# Side-chain substitutions in a minibinder against galactosyltransferase Lgt5

A protein surface that mixes charged and nonpolar groups makes competing demands on a binder. Nonpolar side chains favor burial, whereas charged ones give up their surrounding water at a cost that a well-placed partner must repay. The site considered here, on galactosyltransferase Lgt5 from Roseobacteraceae, posed this problem: several arginines and an aspartate lay among tryptophans, histidines and a methionine. All structures and changes in binding described below were computed, and none was measured.

Target sequence: MSAADTPIGSLWVGTELRWLDILALRSFAHHGHPVTLFHTHDLPDPQIEGVTLRHASEVYHYSDELLGRVTPTVFADLFRLHMVQDTDLTWVDTDCLCHRPLTPKDGYLVGYESPTTVNNAVLRLPKDSAALALLLDRLNDPGFVPPWLKRAHRKKLEALPAGEQLLGAAQLVPPVFGPQALTWALTETGEIEHVLPRHVLNPVHWSMADIYFNPYGGVEGWLRDDTQCIHLYASRIRAAHRRNIPYAGSFIANIAARVKHDFGGKPFRQT

Starting binder, 75 residues: MSSSDSSSGSSFEDFLKKLEKLFDRFKKELPDFLEYLIEDDELTPKEKAKFLKQFFFNMPSEFIELIIEYIEKNS

Here is the predicted structure of the unmutated complex.
């Protein structure tokens, strides 16, 4: 299966991409994946070869109220489920680098981030997946109290007016519909057996997220021959690294050079 | 002296706050990283030792980068 047979979808909630997000999208296009970037606001076209913009409403008929009441992270956690149901796209977060062409197996592409938790930054499920159906059903029920939350949180949600439980959960625990929800659903349906080893999609632990910017390297030892995606965990990267032109010799600078990402004609920084 | 002491004093205090936050981040992350290494079944003991060393070598690099940034801003 070639990268051309695995179209990629991602989402941006906002009006401006950062250079690291653009680099990540280029990495998938560079490996031959067709890329669709969905957006919810007037996002200027990033003008990346192989990347097409589409409005998020083409896939997910969300309300303006919902978009205004949840964080971008919560919205993206819901959006990807609808995208996977209604399209042949494989989901990636905008902080995922393509290391090798993504290759779903039997319609699945999901990986562990730890021994107990499945990460949802890369997501493909079969359209007839019981876990996908379970998530879409439960996360569309305004009265749903997620069973994976602590008892104290569940009691708070049960005390809310009827129909406010689901949004209340998202406000109380912003990542509630992310990895824990996915892990729960795959476990409930027995589909957990399709989850890939950590090194395939999430090789580097999030506490090491700044290592991509280290001019003396260190990333390659985390990678394996079958690593497909490198999940950067951009929220764990120091703001200065995300803002500044990277140092020459860093992993991220080498990727930028390979995919011909330009920093306005400016050279990589020197140590 | 009061809140108007000197801009270099205020700039230096902001720098110290950033250093303190970076230290607190590593202090918080170390137990999580150790738990990860202990529980992981994909890595060999040699690889776990290598990555633990890498975690500690990365910490000084981040401190040095923050110090360099301050010096460049104020030189």
């Amino acid at each position: 299966m070639s990268a051309a047979d695995t179209p990629i979808g991602s989402l941006w909630v906002g009006t401006e991409l950062r250079w690291l997000d653009i680099l990540a999208l280029r990495s998938f296009a560079h490996h031959g994946h067709p890329v669709t970037l969905f957006h919810t606001h007037d996002l200027p076209d990033p003008q990346i070869e192989g990347v097409t913009l589409r409005h998020a409403s083409e896939v997910y008929h969300y309300s303006d109220e919902l978009l205004g009441r949840v964080t971008p992270t919560v919205f993206a956690d819901l959006f990807r489920l609808h995208m996977v149901q209604d399209t042949d796209l494989t989901w990636v977060d905008t902080d995922c680098l393509c290391h090798r062409p993504l290759t779903p197996k039997d319609g699945y592409l999901v990986g562990y981030e730890s021994p107990t938790t499945v990460n949802n930054a890369v997501l493909r499920l079969p359209k007839d997946s019981a876990a996908l159906a379970l998530l879409l059903d439960r996360l569309n029920d305004p009265g749903f109290v997620p069973p994976w939350l602590k008892r104290a949180h569940r009691k708070k949600l049960e005390a809310l007016p009827a129909g406010e439980q689901l949004l209340g959960a998202a406000q109380l625990v912003p990542p509630v519909f992310g990895p824990q929800a996915l892990t729960w659903a795959l476990t409930e349906t027995g589909e957990i057996e399709h989850v890939l080893p950590r090194h395939v999609l999430n090789p580097v632990h999030w506490s090491m997220a700044d290592i991509y910017f280290n001019p003396y390297g260190g990333v390659e030892g985390w990678l394996r021959d079958d690593t497909q995606c490198i999940h950067l965990y951009a929220s764990r990267i120091r703001a200065a690294h995300r803002r500044n032109i990277p140092y020459a010799g860093s992993f991220i600078a080498n990727i930028a050079a390979r995919v011909k990402h330009d920093f306005g004609g400016k050279p990589f920084r020197q140590t | 002296m009061s809140s108007s002491d000197s801009s270099s004093g205020s700039s230096f205090e902001d720098f110290l706050k950033k250093l303190e936050k970076l230290f607190d981040r590593f202090k918080k992350e170390l137990p999580d990283f150790l738990e990860y290494l202990i529980e992981d079944d994909e890595l060999t003991p040699k690889e776990k030792a290598k990555f633990l060393k890498q975690f500690f070598f990365n910490m000084p690099s981040e401190f040095i980068e923050l110090i360099i940034e301050y010096i460049e801003k104020n030189s």

The binder met the target with two helices and the loop between them. Each step introduced one or two substitutions into the parent, meaning the best design at that point, and was judged against it.

## Step 1: E62→D

With E62→D, the binder was predicted to hold the target about as avidly as before. In the second helix, E62 formed a salt bridge with target R238 and a hydrogen bond with H241, while lying close to the like-charged D210. The shorter aspartate kept the salt bridge and the acidic neighbor but lost the bond to H241. Binder E69 also lost its salt bridge to target R243. Neither loss appeared costly, and the parent was retained.

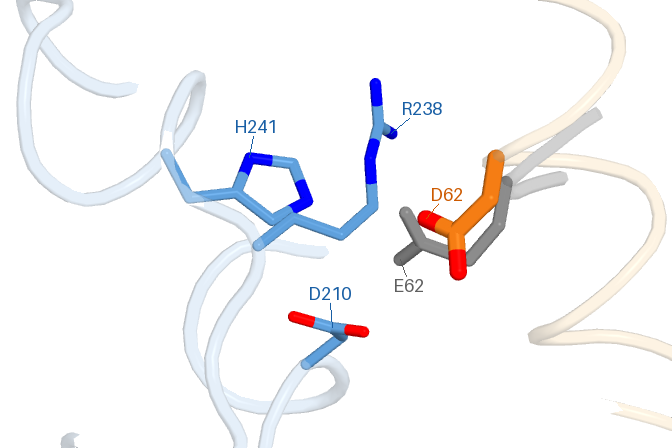
E62→D near target D210, R238 and H241, with the old side chain in gray, the new one in orange and target residues in blue. In every panel, a dashed line is a polar contact in that particular model; a bond that most other predictions lack is treated as absent in the text.

## Step 2: E29→D and E47→Y

The variant with E29→D and E47→Y was computed to be a roughly equivalent binder. In the first helix, aspartate preserved the contact of E29 with target S207 and its salt bridge to R236. In the second, tyrosine gave up the salt bridge from E47 to target R224 and only grazed G221. Elsewhere, binder L22 came to rest against R238, and binder E42 lost a hydrogen bond to the H199 backbone. The R224 bridge thus seemed dispensable in this combination. The parent was unchanged.

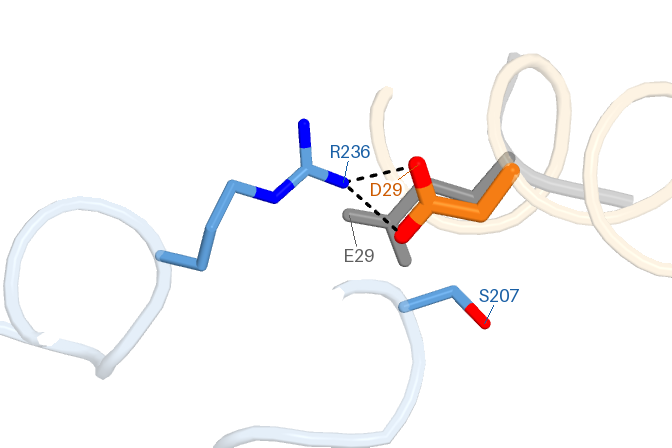
E29→D beside target S207 and R236.

## Step 3: R25→V and F55→M

For the binder carrying R25→V and F55→M, predicted association was disfavored relative to the parent. R25, in the first helix, had formed a salt bridge with target D210 and a hydrogen bond to the R236 backbone, neither of which a valine side chain can supply. F55, in the second helix, had lain against target M208. The variant could not be placed reliably on the target, so its contacts were unknown and neither substitution could be singled out. Both were discarded.

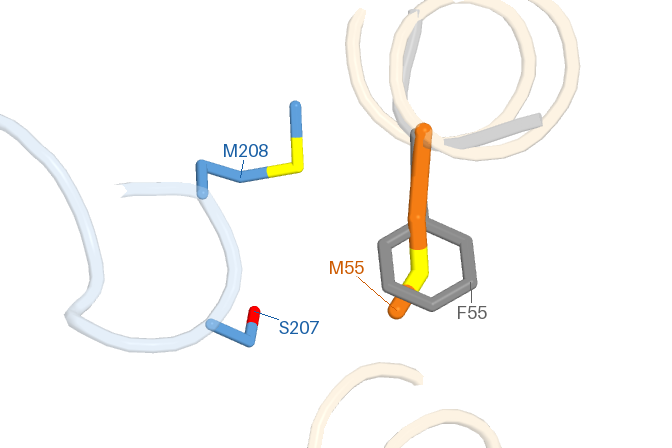
F55→M with target S207 and M208.

## Step 4: F55→Y and E72→N

Together, F55→Y and E72→N were expected to weaken the complex. Tyrosine added a hydroxyl to the ring that met target M208, while E72, late in the second helix, had only brushed target R269. No dependable binding geometry emerged. A hydroxyl might have been poorly accommodated at a nonpolar contact, but asparagine is also a weak helix former, and either could have contributed. The pair was dropped.

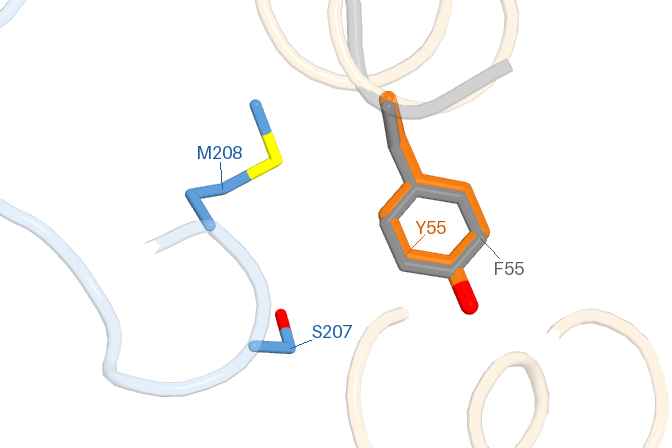
F55→Y with target S207 and M208.

## Step 5: E29→S and Q54→D

With E29→S and Q54→D, the binder was predicted to bind less avidly. Serine removed the charge that paired with target R236. Q54, in the second helix, had donated or accepted hydrogen bonds at the target G218 backbone and W222; aspartate is shorter and cannot donate to a backbone carbonyl. These were plausible costs, although the variant's placement was too uncertain to confirm either. The parent stood.

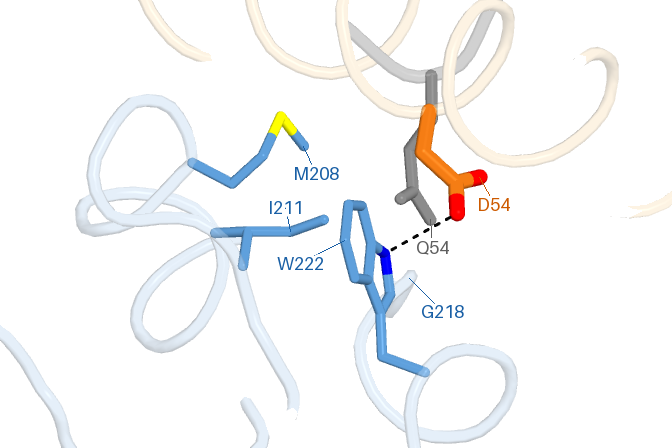
Q54→D among target M208, I211, G218 and W222.

## Step 6: R25→H and F51→M

The variant with R25→H and F51→M was computed to be an improved binder. Histidine exchanged the arginine's salt bridge to target D210 and bond to the R236 backbone for a hydrogen bond to D210 and contact with R238. In the second helix, methionine lay against target G221 and W222, as phenylalanine had. Binder L22 now reached R238 and binder D32 paired with R236, while the F33 contact with target H205 and the E69 bridge to R243 disappeared.

A compact, largely neutral histidine may have suited a position flanked by target arginines, though this step alone could not separate the two substitutions. Both were carried into the new parent.

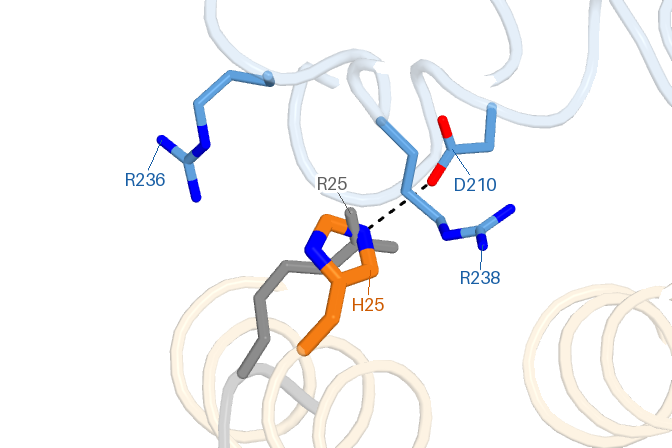
R25→H beside target D210, R236 and R238.

## Step 7: F33→M and Q54→P

For the binder carrying F33→M and Q54→P, predicted association was strongly disfavored. F33, in the first helix, had covered target S207 and M208. Proline removed the amide with which Q54 bonded to G218 and W222, and within a helix it also interrupts backbone hydrogen bonding. Distortion of the second helix was therefore a reasonable suspicion, but no trustworthy arrangement was obtained and F33→M was never tested alone. Neither was kept.

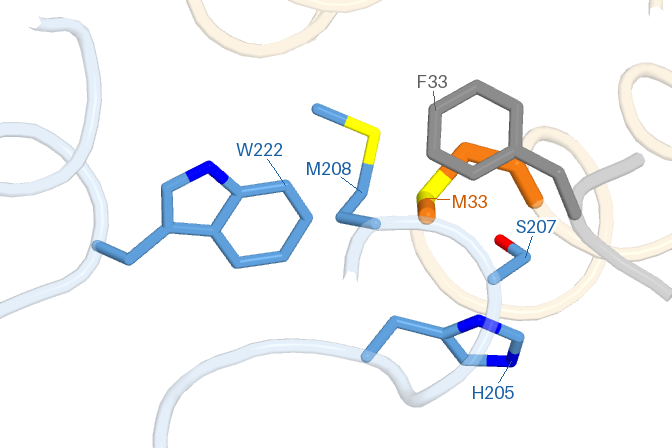
F33→M with target H205, S207, M208 and W222.

## Step 8: L22→N

L22→N was expected to weaken the complex. The leucine, in the first helix, had rested against target R238, whereas asparagine made only glancing contact. Binder H25 lost its hydrogen bond to D210 and D32 its salt bridge to R236. New contacts from binder E29 to S207 and F33 to H205 apparently did not compensate. An arginine's aliphatic stem offers a nonpolar surface, which leucine probably covered better than a short amide. L22 was retained.

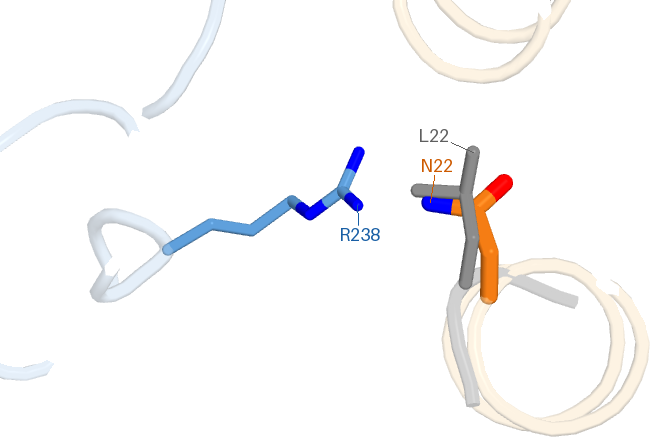
L22→N next to target R238.

## Step 9: E69→G

With E69→G, the binder was predicted to bind less avidly. Neither the parent's glutamate nor the glycine held a persistent contact with the target, so the contacts did not explain the result. Glycine's flexibility may have destabilized the second helix. The substitution was rejected.

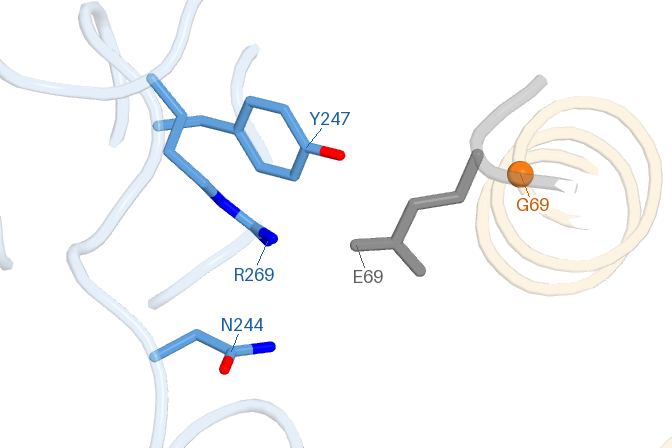
E69→G with target N244, Y247 and R269.

## Step 10: E42→D and E47→Q

The variant with E42→D and E47→Q was computed to be a severely impaired binder. From the connecting loop, E42 had nestled against target P197, R198 and H199, hydrogen bonding to the backbones of the latter two and to the H199 side chain. Aspartate may have been too short for this arrangement, while glutamine removed the charge facing R224. The model gave no reliable placement with which to distinguish these effects, and the parent remained.

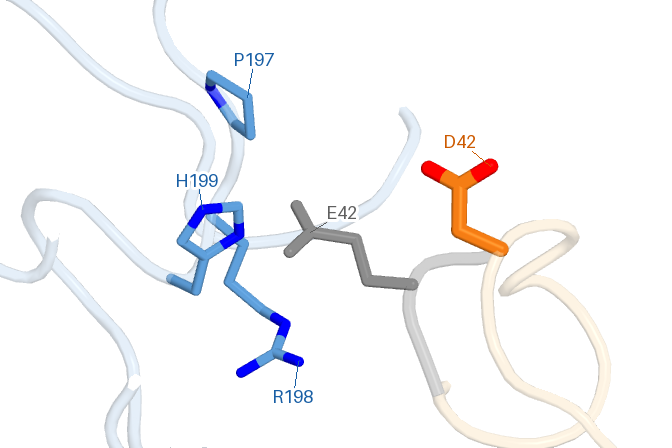
E42→D beside target P197, R198 and H199.

## Step 11: E47→D

For the binder carrying E47→D alone, predicted association was strongly disfavored, and its position on the target was uncertain. E47 had formed a salt bridge with target R224. Loss of that bridge was an incomplete explanation, because tyrosine had abandoned it in step 2 without evident penalty, albeit in an earlier parent and alongside another substitution. Aspartate's lower helix propensity might have contributed, but the contacts left the large effect unexplained. E47 was kept.

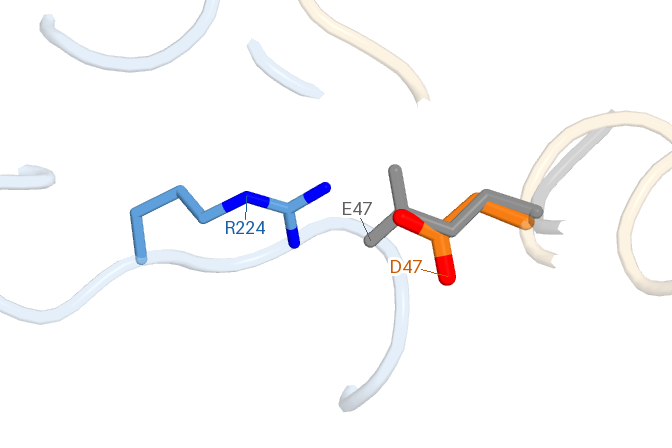
E47→D with target R224.

## Step 12: E29→F

E29→F was expected to leave the strength of the complex about unchanged. The phenyl ring gave up the salt bridge to target R236 and instead lay against W206, S207 and R236. Binder D32 also lost its bridge to R236 and touched W206. Added surface contact seemed to offset the lost charge pairs, suggesting that position 29 did not require an acid. The parent was not replaced.

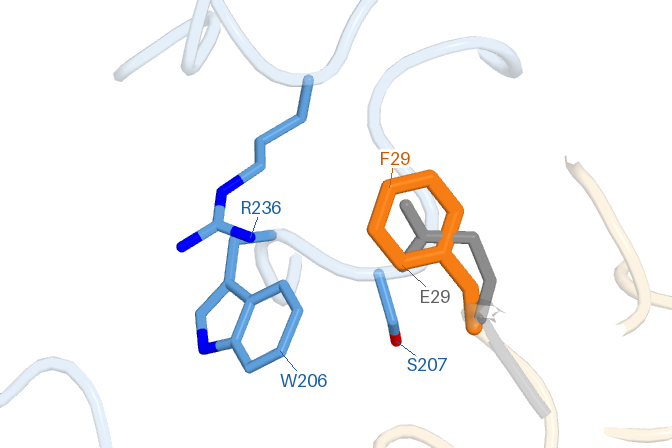
E29→F against target W206, S207 and R236.

## Step 13: Y36→F

With Y36→F, the binder was predicted to bind more avidly. In the first helix, tyrosine had sat against target R198, H205 and W222 and hydrogen bonded to R198. Phenylalanine kept the ring contacts without that bond. Binder D32 gained a hydrogen bond to W206, and D41 reached P115. The hydroxyl may have cost more to strip of water than its bond returned, or its removal may have let the helix settle better. This variant became the parent.

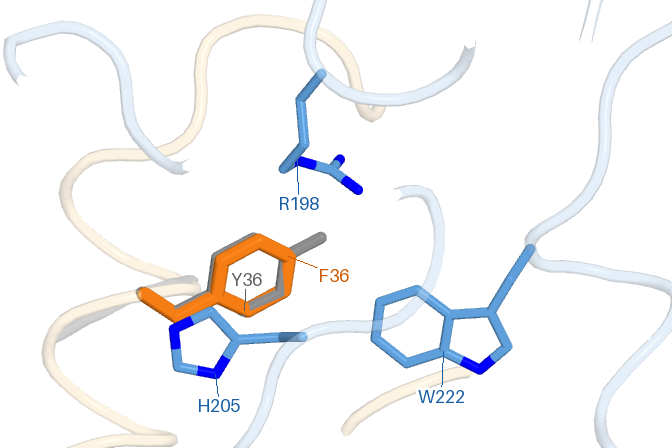
Y36→F among target R198, H205 and W222.

## Step 14: D41→N and N58→T

The variant with D41→N and N58→T was computed to be an improved binder. In the loop, asparagine preserved the contact with target P115 while removing a charge beside that nonpolar ring. In the second helix, N58 had only skimmed target I211 and N214, whereas T58 hydrogen bonded to N214 through its backbone. The adjacent binder M59 came into contact with I211. Because the new bond involved the backbone, any benefit from threonine was probably indirect. The gain could not be apportioned, and both substitutions entered the parent.

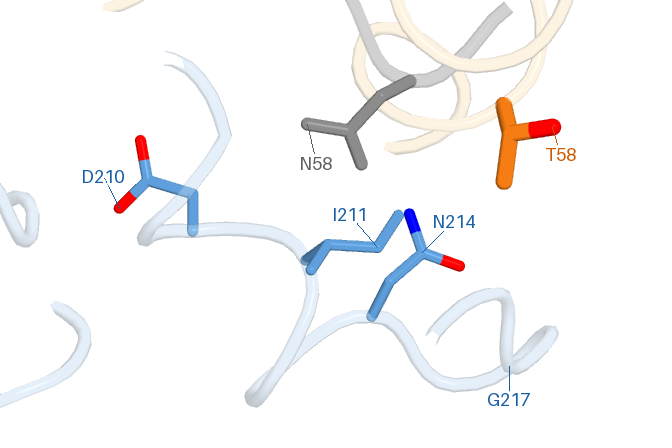
N58→T with target D210, I211, N214 and G217.

## Step 15: E39→K and E62→K

For the binder carrying E39→K and E62→K, predicted association was disfavored, and the binder shifted on the target. K39, in the first helix, lay against target P115, which glutamate had scarcely reached. K62 formed a salt bridge with D210 in place of the glutamate's links to R238 and H241. Binder F33 gained contact with H205 and W222, and E65 paired with R238, but L22 and H25 left R238 and H25 lost its bond to D210. The new charge pairs apparently did not repay this disruption, although neither lysine was tested alone. Both were discarded.

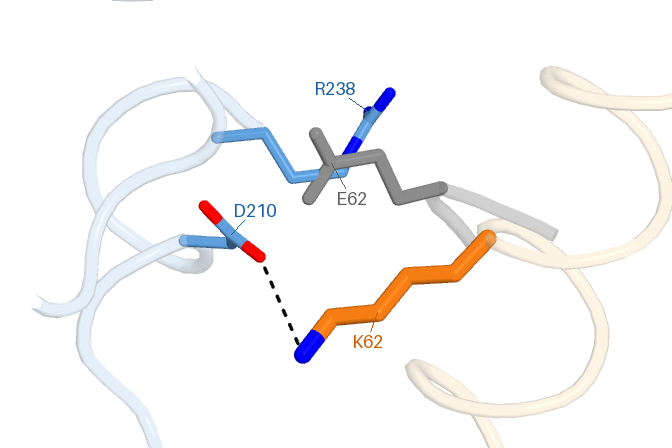
E62→K beside target D210 and R238, with the old binder laid onto the new pose.

## Step 16: H25→R

H25→R was expected to weaken the complex. Arginine recovered its salt bridge to target D210 and its bond to the R236 backbone, and binder F33 gained contact with H205 and W222. However, positions 22 and 25 no longer touched R238, binder D32 lost its links to W206 and R236, and binder E62 lay close to the like-charged D210. This reversion isolated position 25 and supported the inference that histidine fitted the surrounding network better, despite lacking a salt bridge. H25 was retained.

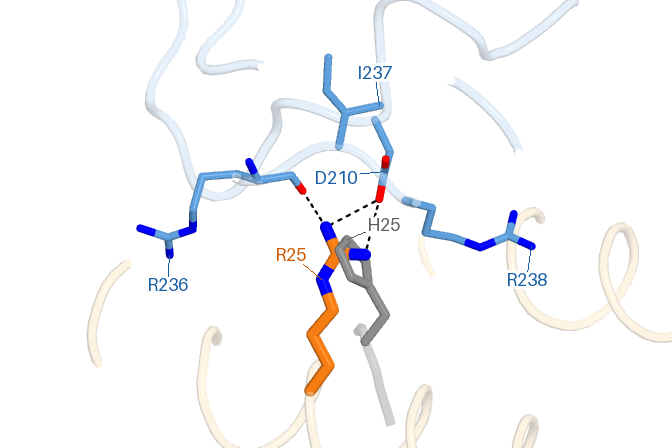
H25→R among target D210, R236, I237 and R238.

## The resulting design

The best design came from step 14 and carried R25→H, Y36→F, D41→N, F51→M and N58→T. It was predicted to bind far better than the starting design, with a confidently modelled interface.

Final sequence: MSSSDSSSGSSFEDFLKKLEKLFDHFKKELPDFLEFLIEDNELTPKEKAKMLKQFFFTMPSEFIELIIEYIEKNS

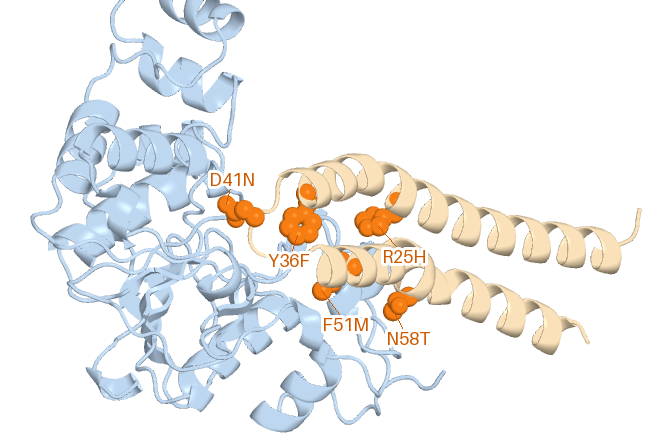
The whole final complex, with the target in pale blue, the binder in pale orange and side chains that differ from the start as orange spheres.

## What the predictions favor at this site

The predictions favored a largely nonpolar center, with binder F36 against target R198, H205 and W222, M51 against W222, and F33, F55 and M59 around M208. Single substitutions gave the clearest preferences: phenylalanine over tyrosine at binder position 36, histidine over arginine at 25 beside target D210 and R238, and leucine over asparagine at 22.

Polar residues anchored the modelled center, with binder D40 and E42 at target R198 and H199, E47 at R224, Q54 at G218 and W222, and D32 and E62 at R236 and R238, respectively. Position 29 tolerated aspartate or phenylalanine, and position 62 either acid. M51, N41 and T58 were supported only as members of pairs.

The predictions argued against aspartate at binder position 47 and glycine at 69. More tentatively, because these changes came in pairs, they discouraged replacing F33, Q54 or F55, shortening E42, or placing lysines at 39 and 62. Overall, they favored side chains that fitted their neighbors' contacts over those that simply added a salt bridge or hydrogen bond.